Changes to a nanobody against a bacterial DUF1844 domain-containing protein

A lone tryptophan, the only one in the target, sat in a loop at the edge of an otherwise helical site of mixed charged and nonpolar residues. The target was a bacterial DUF1844 domain-containing protein, possibly just one domain of it, and the binder was a 118-residue nanobody. Nothing was measured experimentally: all structures and binding effects were computational predictions. Numbering ran sequentially along each chain and followed no antibody scheme.

Target sequence: MEHPRIEFDAIRIQTARMMEIYALLKGELEKNAGLGLTDQTRAQLDRAIATIHANMRQLQELLAAFREENSPEAEEARELTEILEAVLQWHNEEGE

Starting nanobody: QVQLQESGGGLVQAGGSLRLSCAGSGRTDSTLLVAWFRQAPGKEREFVSSIGWSTGHAVYRDSVKGRFTIARDNAANAVYLQMNSLKPEDTAVYYCAALDKDTGYLYWGQGTQVTVSS

Predicted structure:
């Protein structure tokens, strides 16, 4: 178990990258809402967003494994999970 | 490294308002978002709100939505949390944190106490 920190660091970096990509894709969709995206282009953006959303949910599960440890990684995992869940709620509350 | 300092906390009666500030020094070019967390005595630190540094997208914990507003001022290198309609349940030390997009690390401020009396 000498690798938990290395494994956690990789998951942390991937989580930040997925959240960044998600924010960029959502922003692009919003900027172009009035610009007449083709149906094909809109469908491609929606599929990419759905893929990133699914990846973020998988990262939540990986982070959960670290939350059970009595370690600095457990506290970091919990905090990052809360941010990730908040970003996922943004997806669900777009229309509000 | 980015360094953060919270201010604006204090004692307020229920129904009152406070405005918290999170002032940053150092780098901001790798900051993905700034978040507010809070921690009441004997409880775990919990998410309150976040704002995307470049995007401006704001997210709120359900229990504060409609009462709290997060805003950024990139020229001042600062983030603000306007807290209205405060309840005793909002009593906590409030922390701001910057999430680094390249490493995924959170960089924390020192915290500011908010106390809401009934």
């Amino acid at each position: 178990m000498e690798h938990p920190r290395i494994e956690f660091d990789a998951i942390r970096i991937q989580t930040a990258r997925m959240m960044e990509i998600y924010a960029l894709l959502k922003g692009e969709l919003e900027k172009n809402a009035g610009l007449g995206l083709t149906d094909q282009t809109r469908a491609q953006l929606d599929r990419a967003i759905a893929t990133i959303h699914a990846n973020m949910r998988q990262l939540q599960e990986l982070l959960a494994a670290f939350r059970e440890e009595n370690s600095p990684e457990a506290e970091e995992a919990r905090e990052l999970t809360e941010i990730l869940e908040a970003v996922l709620q943004w997806h669900n509350e777009e229309g509000e | 490294q980015v360094q953060l300092q919270e201010s604006g906390g204090g004692l307020v009666q229920a129904g009152g308002s406070l405005r918290l500030s999170c002032a940053g020094s150092g780098r901001t070019d790798s900051t993905l978002l700034v978040a507010w967390f809070r921690q009441a005595p004997g409880k775990e630190r919990e998410f309150v709100s976040s704002i995307g540094w470049s995007t401006g997208h704001a997210v709120y914990r359900d229990s504060v939505k409609g009462r709290f507003t997060i805003a950024r001022d990139n020229a001042a290198n600062a983030v603000y949390l306007q807290m209205n309609s405060l309840k005793p349940e909002d009593t906590a030390v409030y922390y701001c944190a910057a999430l680094d997009k390249d490493t995924g690390y959170l960089y924390w401020g020192q915290g500011t106490q908010v106390t809401v009396s009934s």

In the starting model, the nanobody's framework lay against the target helix bearing Arg78, Glu79, Glu82, Ile83 and Ala86. CDR2 reached the target's Trp90, while CDR1 and CDR3 met another helical stretch, from Arg12 to Glu20. Each design was made from, and compared with, the best design so far.

Leucine in place of Lys101, in CDR3, seemed to diminish predicted affinity. The lysine had rested against the target's Glu20 and formed a salt bridge with it. Leucine offered a hydrocarbon chain without the charge, and the complex could no longer be modelled reliably, which suggested that the ion pair mattered.

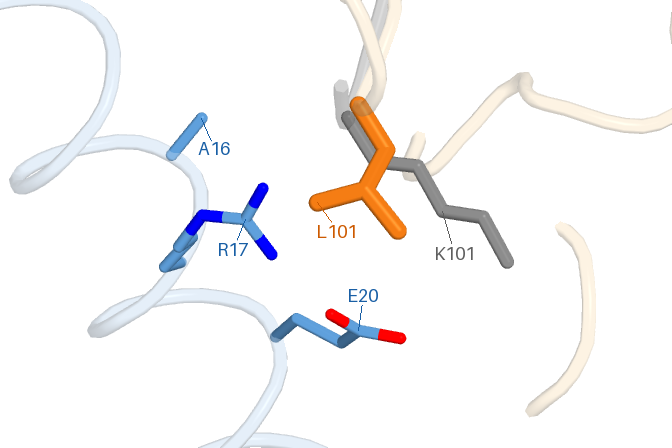
Leucine in place of Lys101, with the old side chain in gray, the new one in orange, and the target's Ala16, Arg17 and Glu20 in blue. Here and below, any dashes link polar atoms that lie close in one sampled model; the text follows the consensus of the predictions, so the two can differ.

The binder was altered by phenylalanine in place of Leu106, also in CDR3, and its predicted grip was greatly loosened. The leucine had nestled against the target's Ile83, whereas the variant found no dependable position. Both side chains were nonpolar, so the ring's size or shape was the likelier problem.

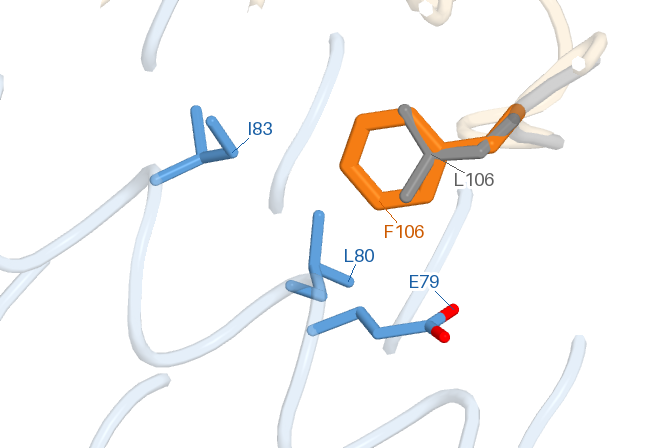
Phenylalanine in place of Leu106, beside the target's Glu79, Leu80 and Ile83.

Carrying lysine in place of Gly104, the nanobody was predicted to be a far weaker binder than the starting design. This CDR3 glycine had just grazed the target's Arg12 and Ala16, and with lysine the docking became uncertain. There may have been no room for a side chain so near the helix.

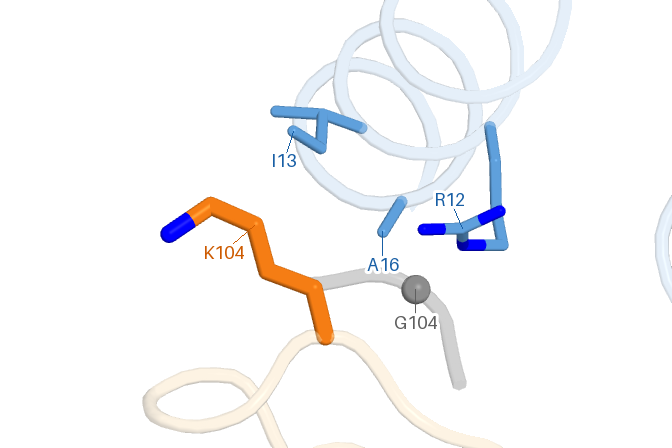
Lysine in place of Gly104, laid onto the earlier design's pose, with the target's Arg12, Ile13 and Ala16.

Asparagine in place of Lys101 appeared to cut predicted affinity sharply. Though polar, asparagine was short and neutral, and could not reproduce the lysine's salt bridge to the target's Glu20. No trustworthy complex emerged, so polarity alone seemed insufficient here.

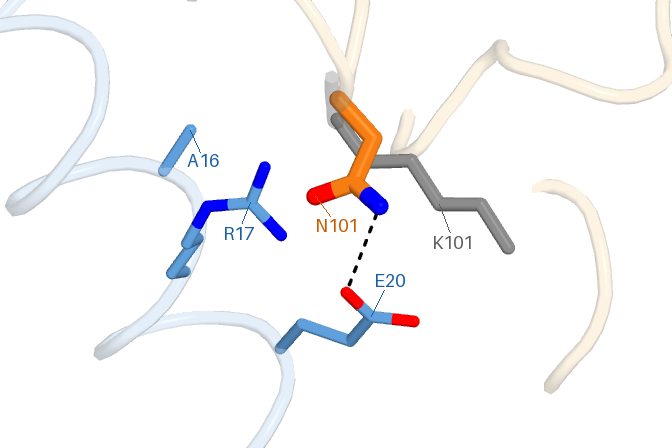
Asparagine in place of Lys101, near the target's Ala16, Arg17 and Glu20.

The next design had phenylalanine in place of Gly104, and its modelled hold was much looser. The glycine's light touch on the target's Arg12 and Ala16 gave way to an unresolved placement. Since a charged chain and a neutral ring fared alike, the loop probably needed glycine's small size or its backbone freedom.

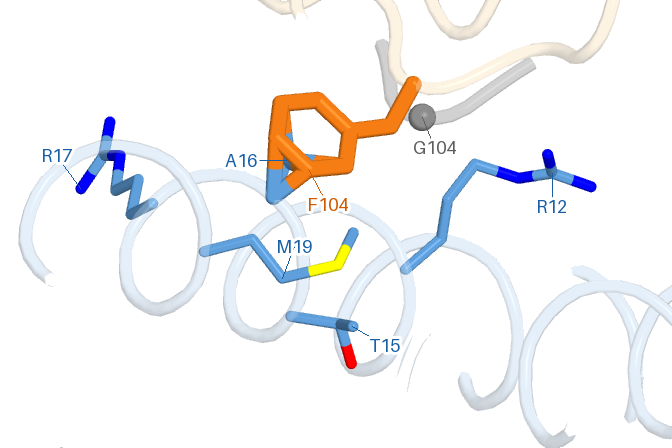
Phenylalanine in place of Gly104, with the target's Arg12, Thr15, Ala16, Arg17 and Met19.

With phenylalanine in place of Leu32, in CDR1, the nanobody was predicted to be a stronger binder than the starting design. The leucine had lain against the target's Met19 and Glu20. The ring kept both contacts and extended to Ala23, a helical turn further on, apparently covering nonpolar surface that leucine had not reached. This became the best design so far, and Phe32 was carried forward.

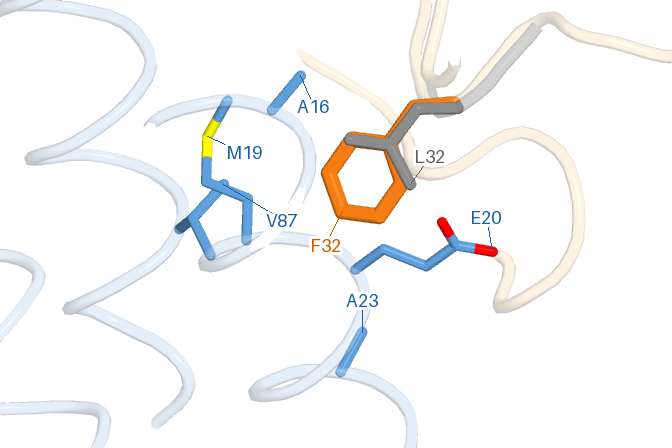
Phenylalanine in place of Leu32, among the target's Ala16, Met19, Glu20, Ala23 and Val87.

Arginine in place of Lys101 seemed to lower the predicted affinity of the Phe32 design. Arginine preserved both the packing and the salt bridge with the target's Glu20, and the framework's Lys65 picked up a salt bridge to the target's Glu93. However, the binder's Thr55 came away from Trp90, and its Leu99 from Met19. The bulkier charged group may have shifted the fit at the expense of those contacts.

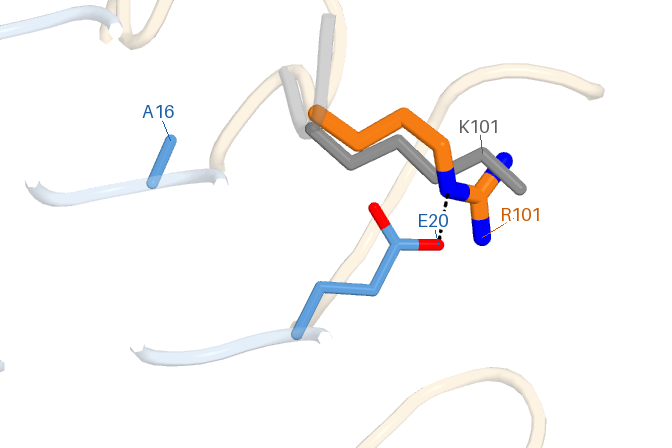
Arginine in place of Lys101, next to the target's Ala16 and Glu20.

The binder was altered by arginine in place of Leu33, in CDR1, and its computed grip slackened greatly. Leucine had sat firmly on the target's Ile83, while arginine only brushed Ile83 and Val87. The binder's Ala35 and Phe47 now met Ile83, its Thr55 moved from Trp90 to Ala23, and its Leu99 lost Met19. A long, charged side chain probably suited this nonpolar patch poorly.

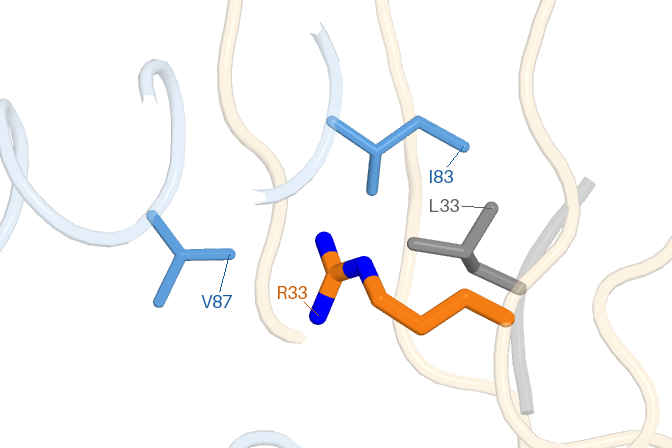
Arginine in place of Leu33, by the target's Ile83 and Val87.

Carrying glycine in place of Lys101, the nanobody was expected to bind far more weakly than the best design so far. Removing the side chain took away the means of both packing against and pairing with the target's Glu20, and may also have made CDR3 floppier. As with the other neutral residues here, no reliable arrangement was found.

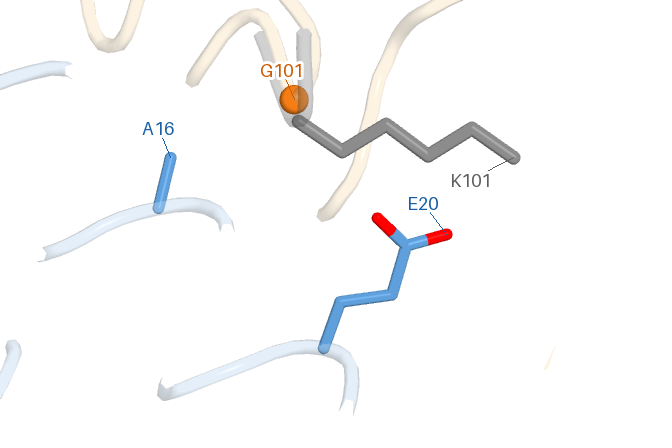
Glycine in place of Lys101, near the target's Ala16 and Glu20.

Phenylalanine in place of Leu106, this time alongside Phe32, again seemed to reduce predicted affinity severely. Where leucine had fitted against the target's Ile83, the ring left the whole placement in doubt. The repeat strengthened the inference that this spot had little room for an aromatic group.

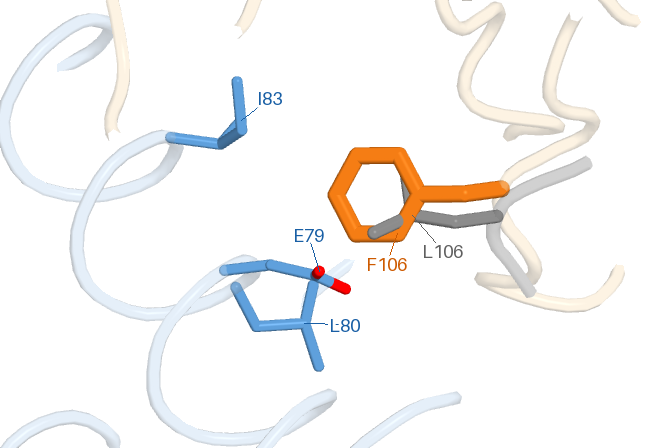
Phenylalanine in place of Leu106 in the Phe32 design, with the target's Glu79, Leu80 and Ile83.

CDR3 was altered by valine in place of Thr103, and the modelled grip was much weakened. The threonine had made a hydrogen bond to the target's Arg12 involving the backbone, and the variant could not be placed with any assurance. Valine is similar in shape and has the same backbone, so that contact did not readily explain the result. The hydroxyl may have helped to shape the loop.

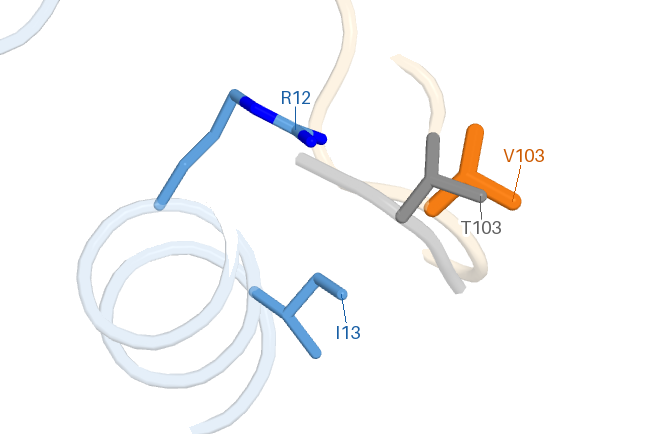
Valine in place of Thr103, beside the target's Arg12 and Ile13.

With asparagine in place of Thr55, in CDR2, the nanobody was predicted to bind more strongly than the best design so far. Asparagine leaned on the target's Trp90, as threonine had. The gains lay elsewhere: the binder's Phe32 now also reached Trp90, and its framework Phe47 met Ile83. The flat amide perhaps let these surfaces settle closer together. Asn55 was kept along with Phe32.

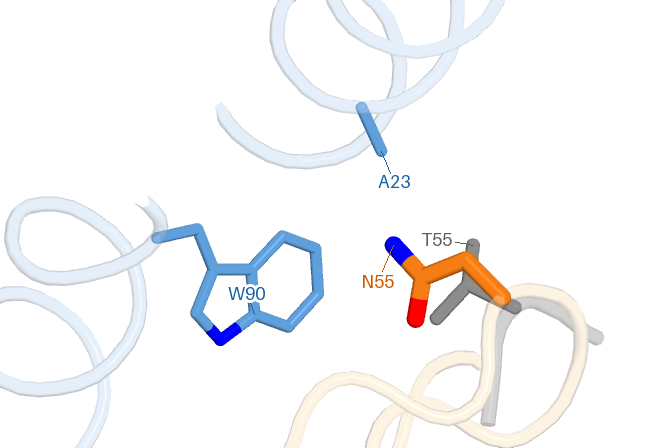
Asparagine in place of Thr55, with the target's Ala23 and Trp90.

Arginine in place of Tyr105, in CDR3, seemed to enhance predicted affinity. By this stage the tyrosine only skimmed the target's Arg12. The new arginine lay against it despite their like charges, and the framework's Arg45 gained a salt bridge to the target's Glu79. Arginines can stack through their flat ends, so the closer packing and the distant ion pair may have outweighed the repulsion. Arg105 joined Phe32 and Asn55 in the best design so far.

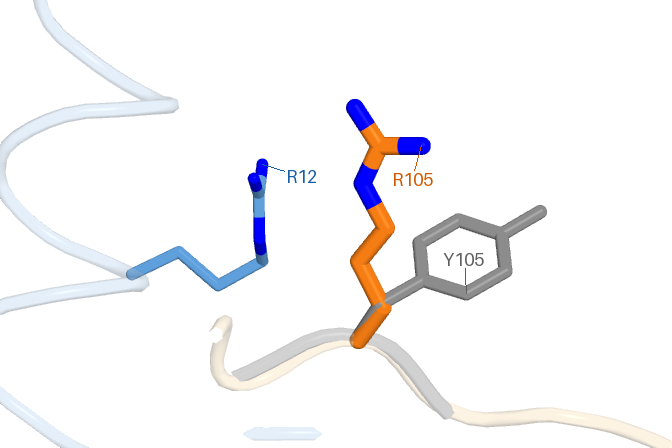
Arginine in place of Tyr105, alongside the target's Arg12.

The binder was altered by lysine in place of Ala58, in CDR2, and its predicted grip stayed about as it was. The alanine had made no lasting contact, and the lysine made only a glancing one with the target's Glu93, without a salt bridge. The position was probably too peripheral for the charge to matter, and the change was not kept.

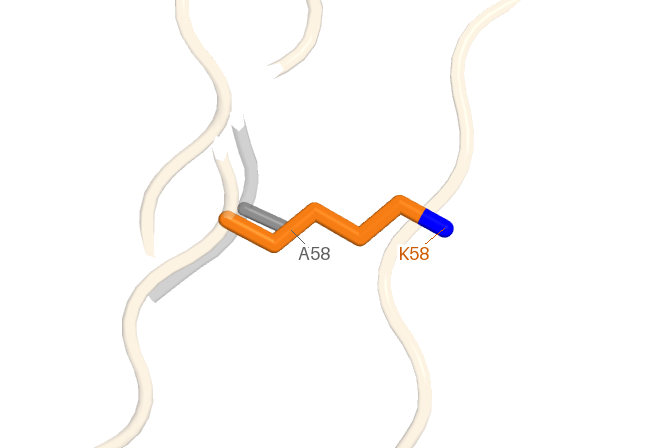
Lysine in place of Ala58, with no target residue close enough to be drawn.

Carrying arginine in place of Lys101, now with Asn55 and Arg105 present, the nanobody was predicted to bind about as well as the best design so far. Arginine retained the salt bridge to the target's Glu20, though not the lysine's packing against it. The losses elsewhere seen with the earlier arginine did not recur, suggesting that its cost depended on the surrounding residues. Lysine was retained.

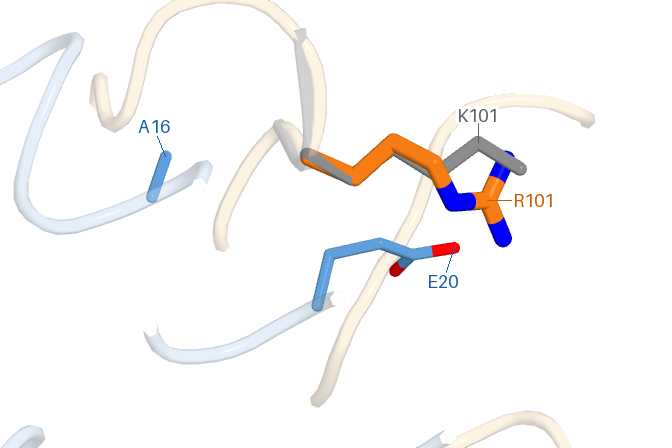
Arginine in place of Lys101 in the design with Asn55 and Arg105, near the target's Ala16 and Glu20.

Tyrosine in place of Leu33 appeared to diminish predicted affinity greatly. Leucine's contact with the target's Ile83 was exchanged for a complex too uncertain to interpret. Both tyrosine and the earlier arginine were larger and more polar than leucine, so this position seemed to call for a compact, nonpolar side chain.

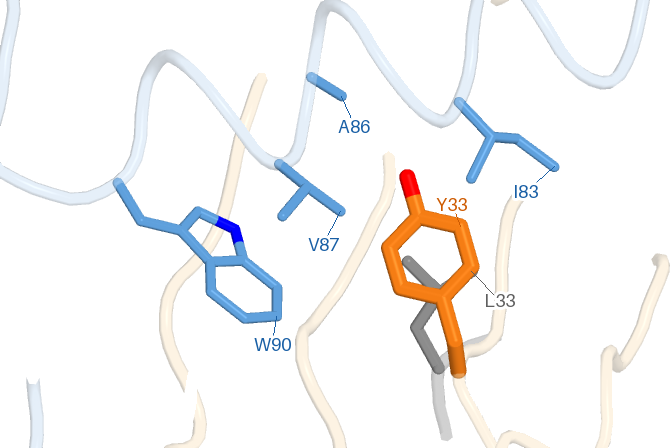
Tyrosine in place of Leu33, laid onto the earlier design's pose, with the target's Ile83, Ala86, Val87 and Trp90.

CDR2 was altered by histidine in place of Gly52, and the computed hold was loosened considerably. The glycine had made only faint contact with the target's Trp90. Histidine pressed against Trp90 and Ala23, and the binder's Leu99 gained Leu80. But the binder's Phe32 lost those same partners, Ala23 and Trp90, and its Val59 lost Gln89. The histidine apparently displaced a ring that had served that surface better.

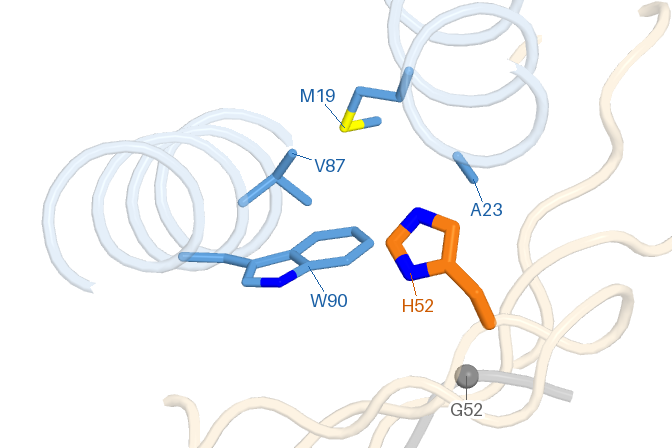
Histidine in place of Gly52, among the target's Met19, Ala23, Val87 and Trp90.

The best design overall had phenylalanine in place of Leu32, asparagine in place of Thr55 and arginine in place of Tyr105. It was predicted to bind far better than the starting nanobody, and its interface was modelled with confidence.

Final nanobody: QVQLQESGGGLVQAGGSLRLSCAGSGRTDSTFLVAWFRQAPGKEREFVSSIGWSNGHAVYRDSVKGRFTIARDNAANAVYLQMNSLKPEDTAVYYCAALDKDTGRLYWGQGTQVTVSS

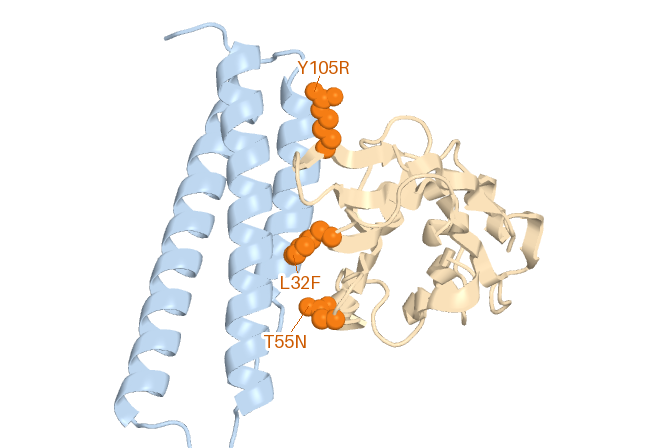
The whole final complex, with the target in pale blue, the binder in pale orange, and the side chains that differ from the start as orange spheres.

For this target, the predictions favored close nonpolar packing flanked by charge pairs. The target's Met19, Glu20, Ala23 and Trp90 were best served by an aromatic ring at binder position 32, with asparagine at 55 and His57 also against Trp90, and Leu99 against Met19. The target's Ile83 suited compact leucines at binder positions 33 and 106. Its Glu20 called for a long, positive side chain at 101, with lysine the safer choice, and its Arg12 suited threonine at 103 and arginine at 105. The remaining contacts were never varied: the binder's Phe37, Phe47, Val59 and Trp108 covered the target helix from Glu79 to Gln89, while its Glu44 and Arg45 paired with the target's Arg78 and Glu79.

The predictions argued against neutral residues at binder position 101, large or charged ones at 33, an aromatic ring at 106, and valine at 103. They also favored leaving the binder's Gly52 and Gly104 alone, since every side chain tried there came at a heavy predicted cost, even one that made new contacts of its own.